Shaping a helical minibinder against ribosomal protein bS6

A tyrosine in a loop marked one end of the binding site on bS6, a small ribosomal subunit protein from Chlamydiota. From there the site ran across a group of strands to a loop near the C terminus. All structures and binding changes described here were predicted by computation, and none was observed in an experiment.

Target sequence: MKKQKKQLYEGMFIISTHLSEDARNHALKRVTSKIETFDGKTEKVIEMGRKKLAYEIRMHKEGYYYLIYFNADTNILAELQREFHLNEDLLRFVLEKTDRVLESLEFKKLVETEG

Starting binder sequence: GEEEEEELEEREEKFLLELLRALRAAYDEVKEEAEEKGLSEEEINEILEERFEPEFDKLMKKAREEMAEQ

Structure prediction before any mutation:
């Protein structure tokens, strides 16, 4: 018997700006680890940087935007979405089916420290 | 209440979906130009950011205006 066919997904995740950098990276790791827990596979994580929100969410006017590509069974997507809704470090997220990863995409960041 | 929270979440999700689609469209246009002109990956990303930023602002303004109408 073969498993259900996996589908490529594109997800945009917004993580709280109230976290330290280490806590934010840990929160991001929890997102990708949850995907793996449901037998999905993360293909790429793209950091889009700190950007404004359309409206204030839990006292945030900005958030850290991440674009994540992953493969997962369509049958587990609802459970995965429920898990993401329970993650308090995520301000918002959306998932959408896609047919390809945007492979060469990088966003430049301002160099604000180290100076 | 609960109904207000669901409505706000739905609006943010719509905004994010529109962002995803705009980003993909910009990416496709820039990659097509880059293949024709032989641009480096760094040049591609600079152009992409320049083209995506106004779309982000446009979609943000649209989302906020829709919220204000309620």
């Amino acid at each position: 018997m073969k498993k259900q066919k996996k589908q490529l997904y594109e997800g945009m995740f917004i993580i709280s700006t109230h976290l330290s950098e280490d806590a934010r990276n840990h929160a991001l790791k929890r997102v990708t680890s949850k995907i793996e827990t449901f037998d999905g596979k993360t293909e790429k994580v793209i950091e889009m940087g700190r950007k404004k929100l359309a409206y204030e969410i839990r006292m945030h006017k900005e958030g850290y935007y991440y674009l994540i590509y992953f493969n997962a069974d369509t049958n587990i997507l609802a459970e995965l979405q429920r898990e993401f809704h329970l993650n308090e470090d995520l301000l918002r997220f959306v998932l959408e089916k896609t047919d390809r990863v945007l492979e060469s995409l990088e966003f430049k960041k301002l160099v604000e420290t180290e100076g | 209440g609960e109904e207000e929270e669901e409505e706000l979440e739905e609006r943010e999700e719509k905004f994010l979906l529109e962002l995803l689609r705009a980003l993909r469209a910009a990416y496709d246009e820039v990659k097509e130009e880059a293949e024709e002109k032989g641009l480096s990956e760094e040049e591609i990303n600079e152009i992409l950011e320049e083209r995506f930023e106004p779309e982000f602002d446009k979609l943000m303004k649209k989302a906020r205006e829709e919220m204000a109408e309620q």

The 70-residue binder laid two helices over this surface. The first ran from target Y55 across the strands to target R100 and L102, and the second returned past target L105, F107 and M48. Every replacement was made in the binder, always starting from the best design so far.

The first design combined L8→Y and E12→K in the first helix. Both original residues rested against target Y55; L8 also hydrogen-bonded to it through the binder backbone, and E12 reached target I57 and R92. With these replacements, the binder was predicted to grip the target far worse. It could no longer be placed reliably. Lysine may have been repelled by target R92, or tyrosine may have crowded the loop.

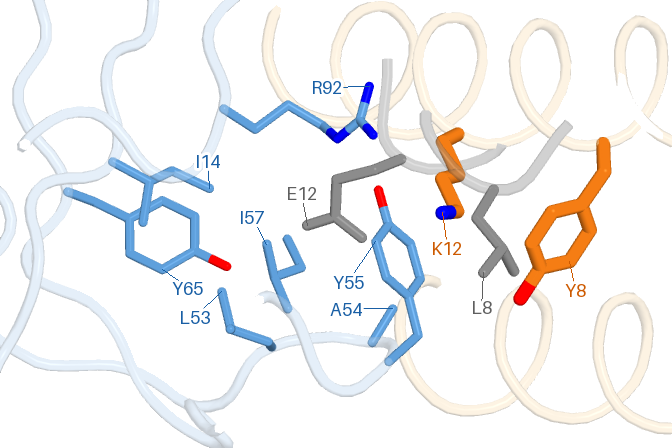
E12→K and L8→Y near target Y55, I57 and R92, with old side chains in gray, new ones in orange and target residues in blue. These views use one predicted model apiece and draw its polar contacts as dashes; the text follows the consensus of the predictions, so the two can differ.

Binder R21, in the first helix, formed a salt bridge with target E96. R21→K was tried, and modelled binding held steady. Lysine kept the charge but found no lasting partner, suggesting that the bridge contributed little. The starting design was retained.

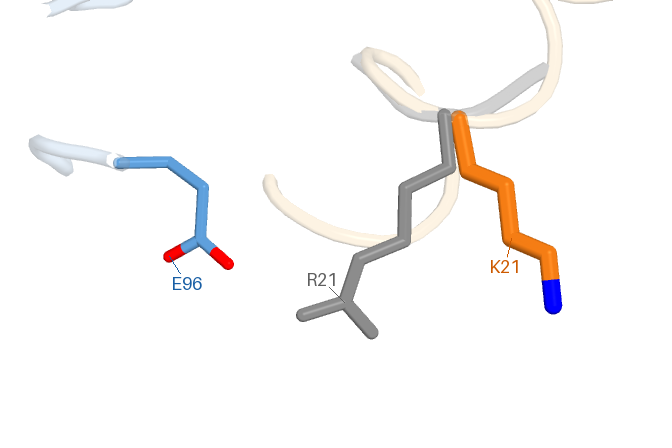
R21→K beside target E96.

The next design carried L8→E, L17→K, K31→M and M60→N. L8 lay against target Y55, L17 covered target V94 and E96, K31 grazed target S104, and M60 met the target loop around K52, L53 and A54. When these were introduced, predicted binding was left essentially unchanged, and they were set aside. E8 and K17 preserved the packing, while N60 traded packing for a hydrogen bond to the backbone of target L53. These positions apparently tolerated polar side chains.

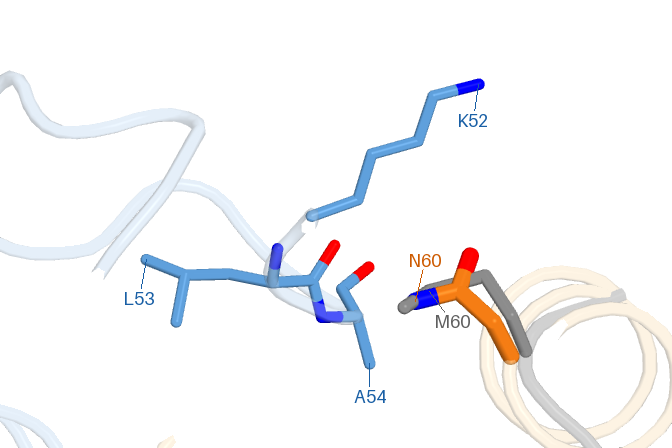
M60→N beside target K52, L53 and A54.

L16→F, L19→M, E41→N and E46→D came together. L16 sat on target I14, F93 and V94, and L19 on target M12; E41 brushed target S104, and E46 paired with target K108. As for this set, the binder ended up binding worse in the prediction. F16 and M19 both reached target Y65, but F16 left target F93 and the shorter D46 lost the salt bridge. Either added bulk over the strands or the lost charge pair could have been responsible.

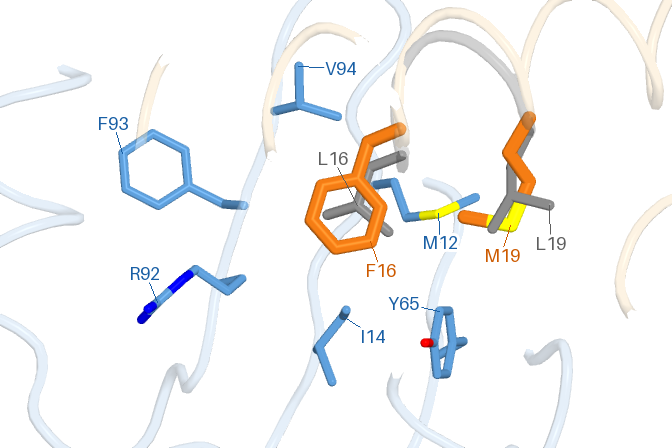
L16→F and L19→M near target M12, I14, Y65 and V94.

Another design altered the second helix with E41→H, E46→P, F52→Y and F56→L. E41 and E46 faced target S104 and K108, F52 lay against target M48 and F107, and F56 against target K51 and Y65. With these replacements, the computed grip was worse. Y52 kept its partners, but L56 scarcely reached the target and P46 lost the salt bridge. Proline, which lacks a backbone amide hydrogen, may also have disturbed the helix.

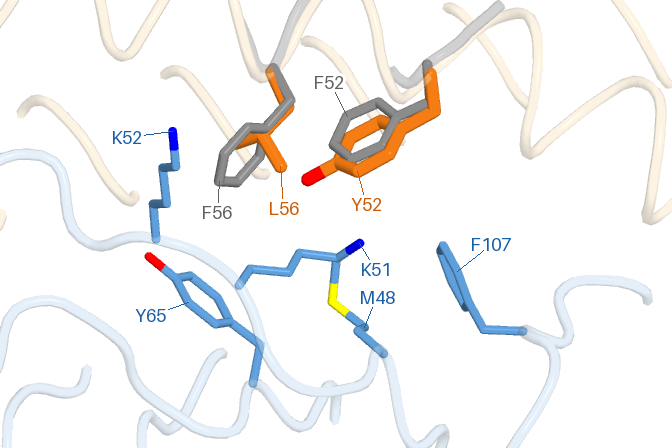
F52→Y and F56→L near target M48, K51, Y65 and F107.

Binder E12 lay among target Y55, I57 and R92. E12→G was tried alone, and modelled binding rose, making this the best design so far. The backbone of G12 hydrogen-bonded to target Y55, and binder L16 gained contact with target Y65. Glycine usually destabilizes a helix, but here removing the side chain probably let the helix settle closer to the tyrosine loop.

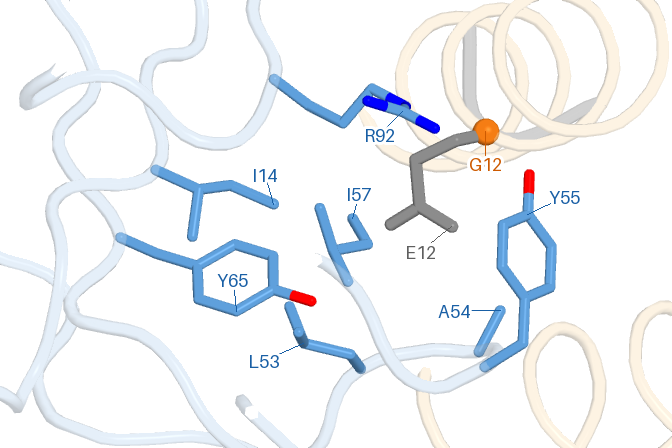
E12→G near target Y55, I57 and R92.

Y27→Q replaced a first-helix residue that rested on target L102 and S104 and hydrogen-bonded to the backbone of target E103 and S104. When it was introduced into the best design so far, predicted binding was greatly weakened. No reliable binding arrangement remained. Glutamine can also form hydrogen bonds, so the reach and broad surface of the ring were probably what mattered.

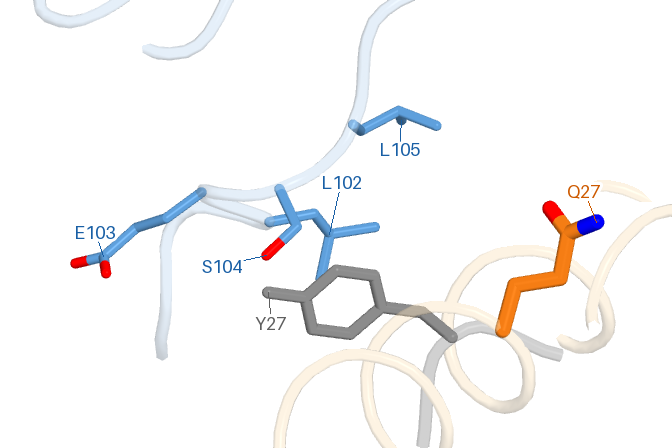
Y27→Q laid onto the earlier design's pose, beside target L102, E103, S104 and L105.

L17→A and F56→I changed the residues covering target V94 and E96 and target K51 and Y65, respectively. As for this pair, the binder was predicted to end up binding far worse. A17 hardly reached its partners, and both I56 and binder L16 lost target Y65. Thinning the packing on both helices at once may have been too costly for this binder.

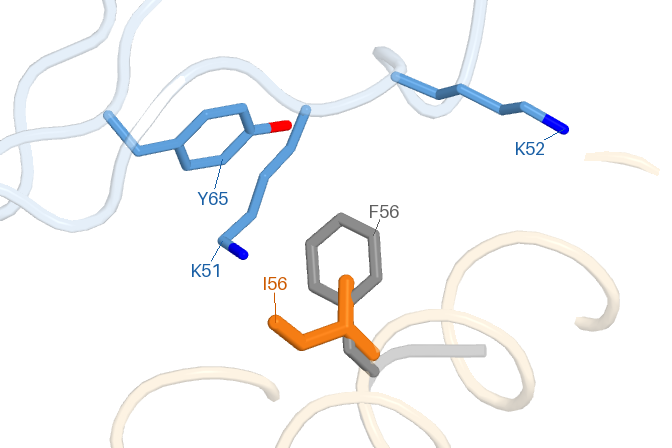
F56→I near target K51, K52 and Y65.

Next came R11→A and I44→R. R11 leaned on target Y55, while I44 only skimmed target S104. With both, the binder gripped the target better in the model, and they were carried forward. A11 largely let go of the tyrosine, but R44 hydrogen-bonded to the backbone of target E103 and S104, as binder Y27 shifted from target S104 to L105. Arginine suits exposed backbone carbonyls, a plausible source of the gain, although neither replacement was tested alone.

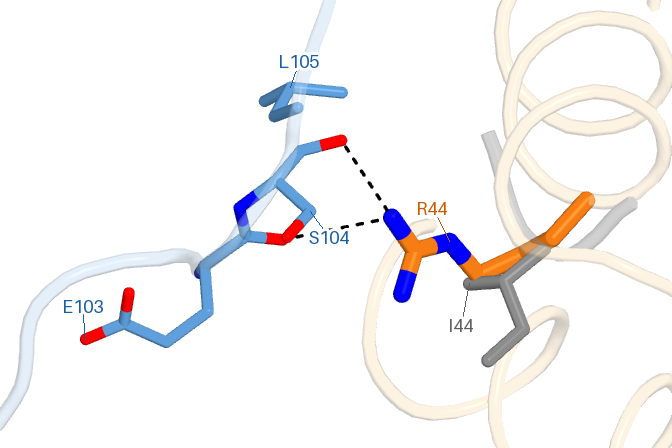
I44→R beside target E103, S104 and L105.

The following design combined A11→V, L48→I, D57→E and M67→L. Of the old residues, only L48 now had a steady partner, target L105. The set was tried, and computed binding rose, so all four were kept. I48 stayed on target L105, binder L23 regained contact with it, and binder L67 settled against target Y55. Better hydrophobic fit at both ends may have helped, but no single replacement could be credited.

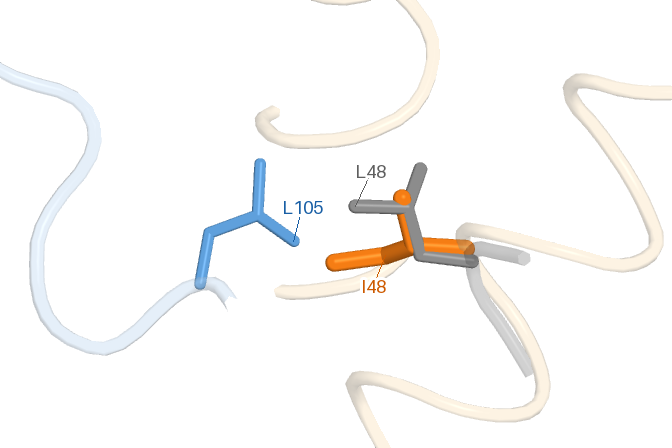
L48→I beside target L105.

A63→S changed a second-helix residue that only brushed target A54. When it was introduced, predicted binding was essentially unchanged, and alanine stayed. Serine made the same glancing contact, its hydroxyl apparently adding nothing useful.

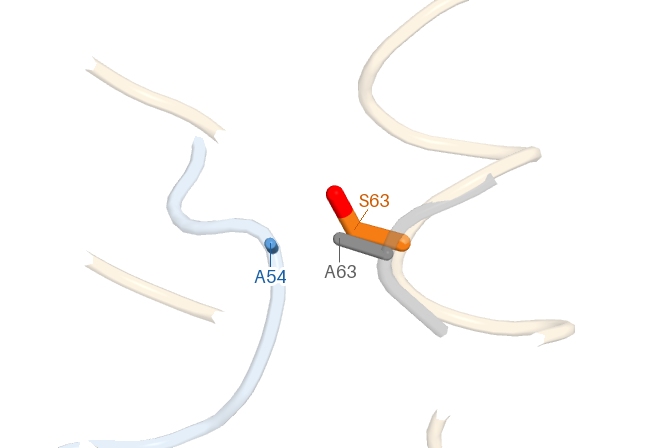
A63→S beside target A54.

L17→S and F56→I returned to the leucine on target V94 and E96 and the phenylalanine on target K51 and Y65. As for this pair, the binder was expected to bind about as well as before, and neither was kept. S17 hydrogen-bonded to target E96, and although I56 lost target Y65, binder L19 picked it up. Such compensation might explain the contrast with the alanine version, but the rest of the binder had also changed since then.

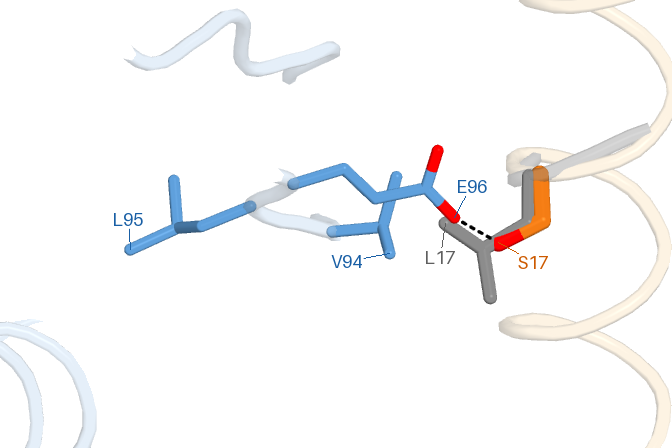
L17→S near target V94, L95 and E96.

E13→K was then paired with A63→S. E13 lay at the fringe of target H85, F93 and V94, and A63 at that of target A54. With these, the modelled grip was about the same, and the best design so far stood. K13 rested on target V94 and S63 remained marginal, so the charge at binder position 13 seemed unimportant.

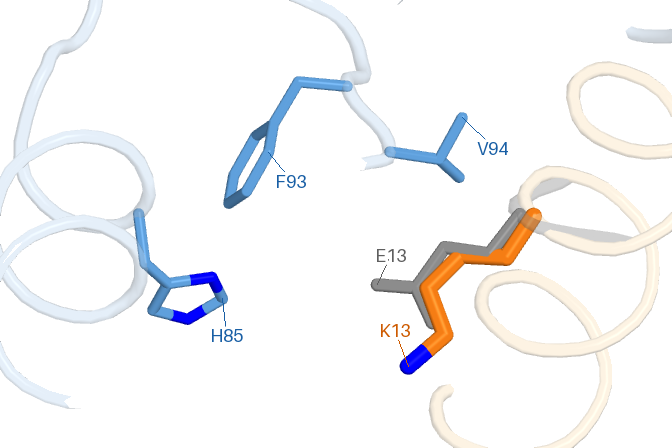
E13→K near target H85, F93 and V94.

Binder E9 only grazed target Y55, H85 and R92, and binder E35 had no lasting partner. E9→L and E35→K were tried; predicted binding held steady, and they were not adopted. L9 lay against target R92, but this peripheral contact apparently added little.

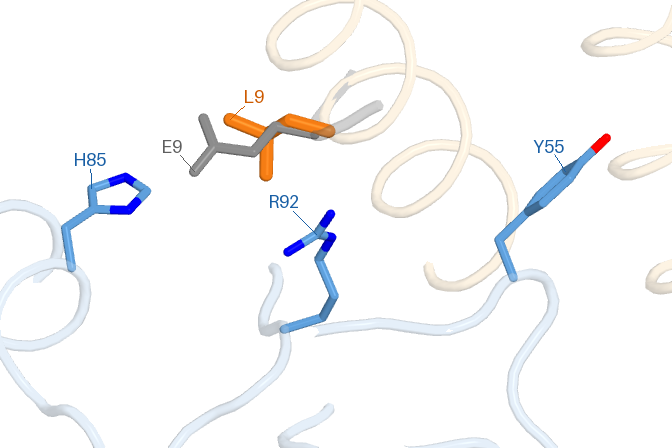
E9→L near target Y55, H85 and R92.

Another design introduced G12→Y, L20→F, E41→Y and A63→I. G12 hydrogen-bonded to target Y55 and E41 to target S104, while L20 covered target E10 and M12 and A63 brushed target A54. When these entered the best design so far, computed binding was weakened. Y12 and F20 touched more of the target, yet binder L23 lost target L102, and the hydrogen bonds from binder positions 27 and 41 disappeared. The larger rings may have displaced the first helix, gaining local contacts at the expense of distant ones.

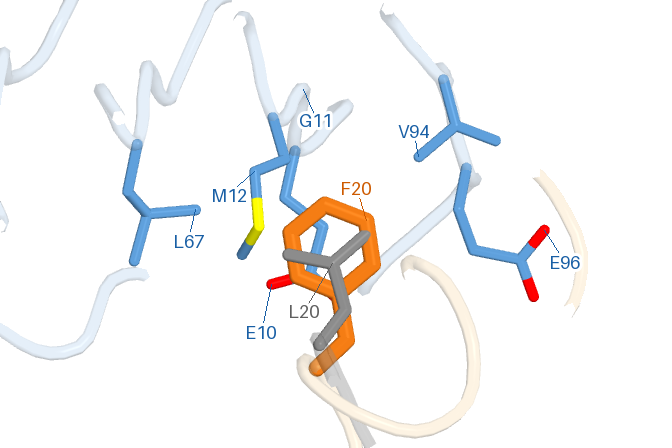
L20→F near target E10, M12, L67, V94 and E96.

L8→R, E9→D, D28→V and E49→Y followed. L8 held target Y55, E9 was peripheral, D28 paired with target R100, and E49 lay on target F107 while hydrogen-bonding to the backbone of target K108 and K109. As for this combination, the binder ended up binding far worse in the model. R8 kept its contacts, D9 paired with target R92, and Y49 spread along target E106 to K108. However, the salt bridges to target R100 and K108 were lost, which may have outweighed those gains.

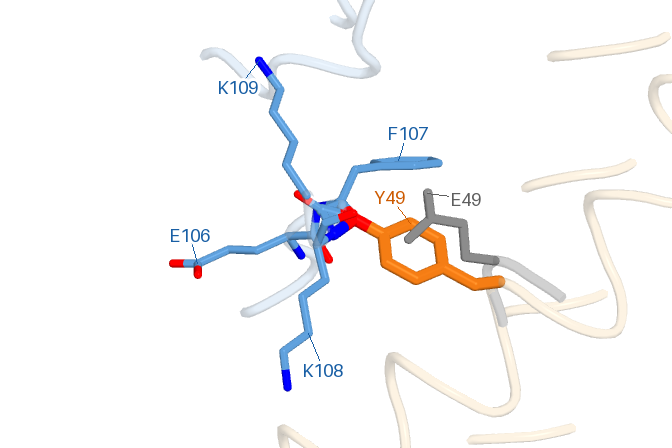
E49→Y beside target E106, F107, K108 and K109.

D28→E and I48→F enlarged the partners of target R100 and L105, respectively. With both, the binder was predicted to grip worse. E28 kept the salt bridge and F48 extended to target F107, but binder L23, Y27 and E41 lost contacts with target L102, E103 and S104. The extra bulk may have nudged this loop out of place.

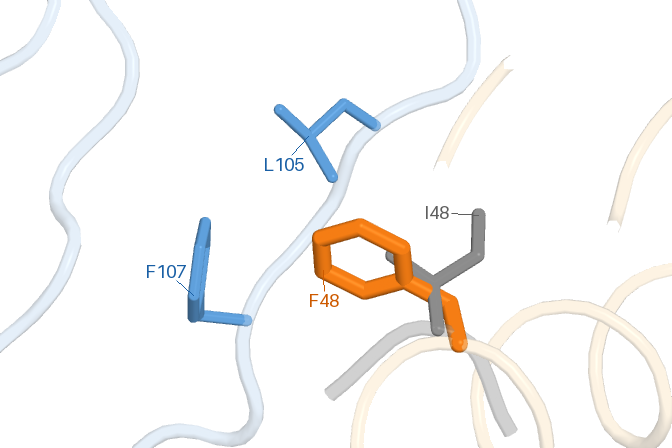
I48→F beside target L105 and F107.

The best design overall carried R11→V, E12→G, I44→R, L48→I, D57→E and M67→L. It was predicted to bind far better than the starting binder, with a confidently modelled interface.

Final binder sequence: GEEEEEELEEVGEKFLLELLRALRAAYDEVKEEAEEKGLSEEERNEIIEERFEPEFEKLMKKAREELAEQ

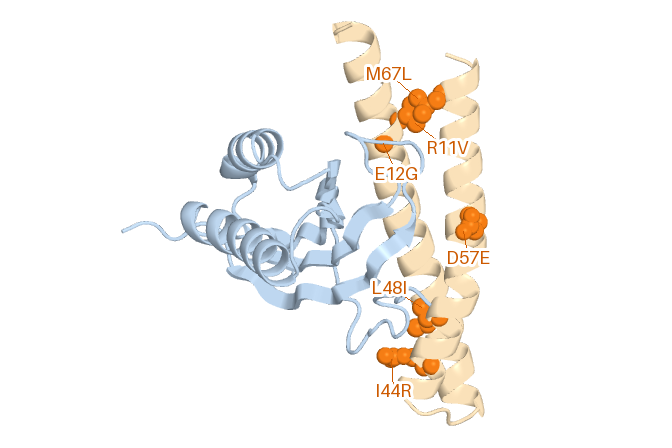
The final complex, with the target in pale blue, the binder in pale orange and side chains that differ from the start as orange spheres.

At the loop bearing target Y55, the predictions favored a close backbone approach, with glycine at binder position 12, the only gain traced to a single replacement. Binder L8, F15, M60 and L67 supplied packing nearby. Over the strands, the favored design kept leucines at binder positions 16, 19 and 20, with phenylalanines at 52 and 56 alongside. At the target's C-terminal loop, the predictions favored tyrosine at binder position 27, a medium-sized aliphatic residue at 48, and side chains able to hydrogen-bond to backbone at 44, 45 and 49, flanked by salt bridges from binder R24 and D28.

Binder positions 9, 13, 21 and 63 tolerated some change. The clearest thing to avoid was removing the ring of binder Y27. Combined replacements also argued, less directly, against lysine or tyrosine at binder position 12, aromatic bulk at 16, 20 or 48, proline in the second helix, and loss of the acidic partner of target R100.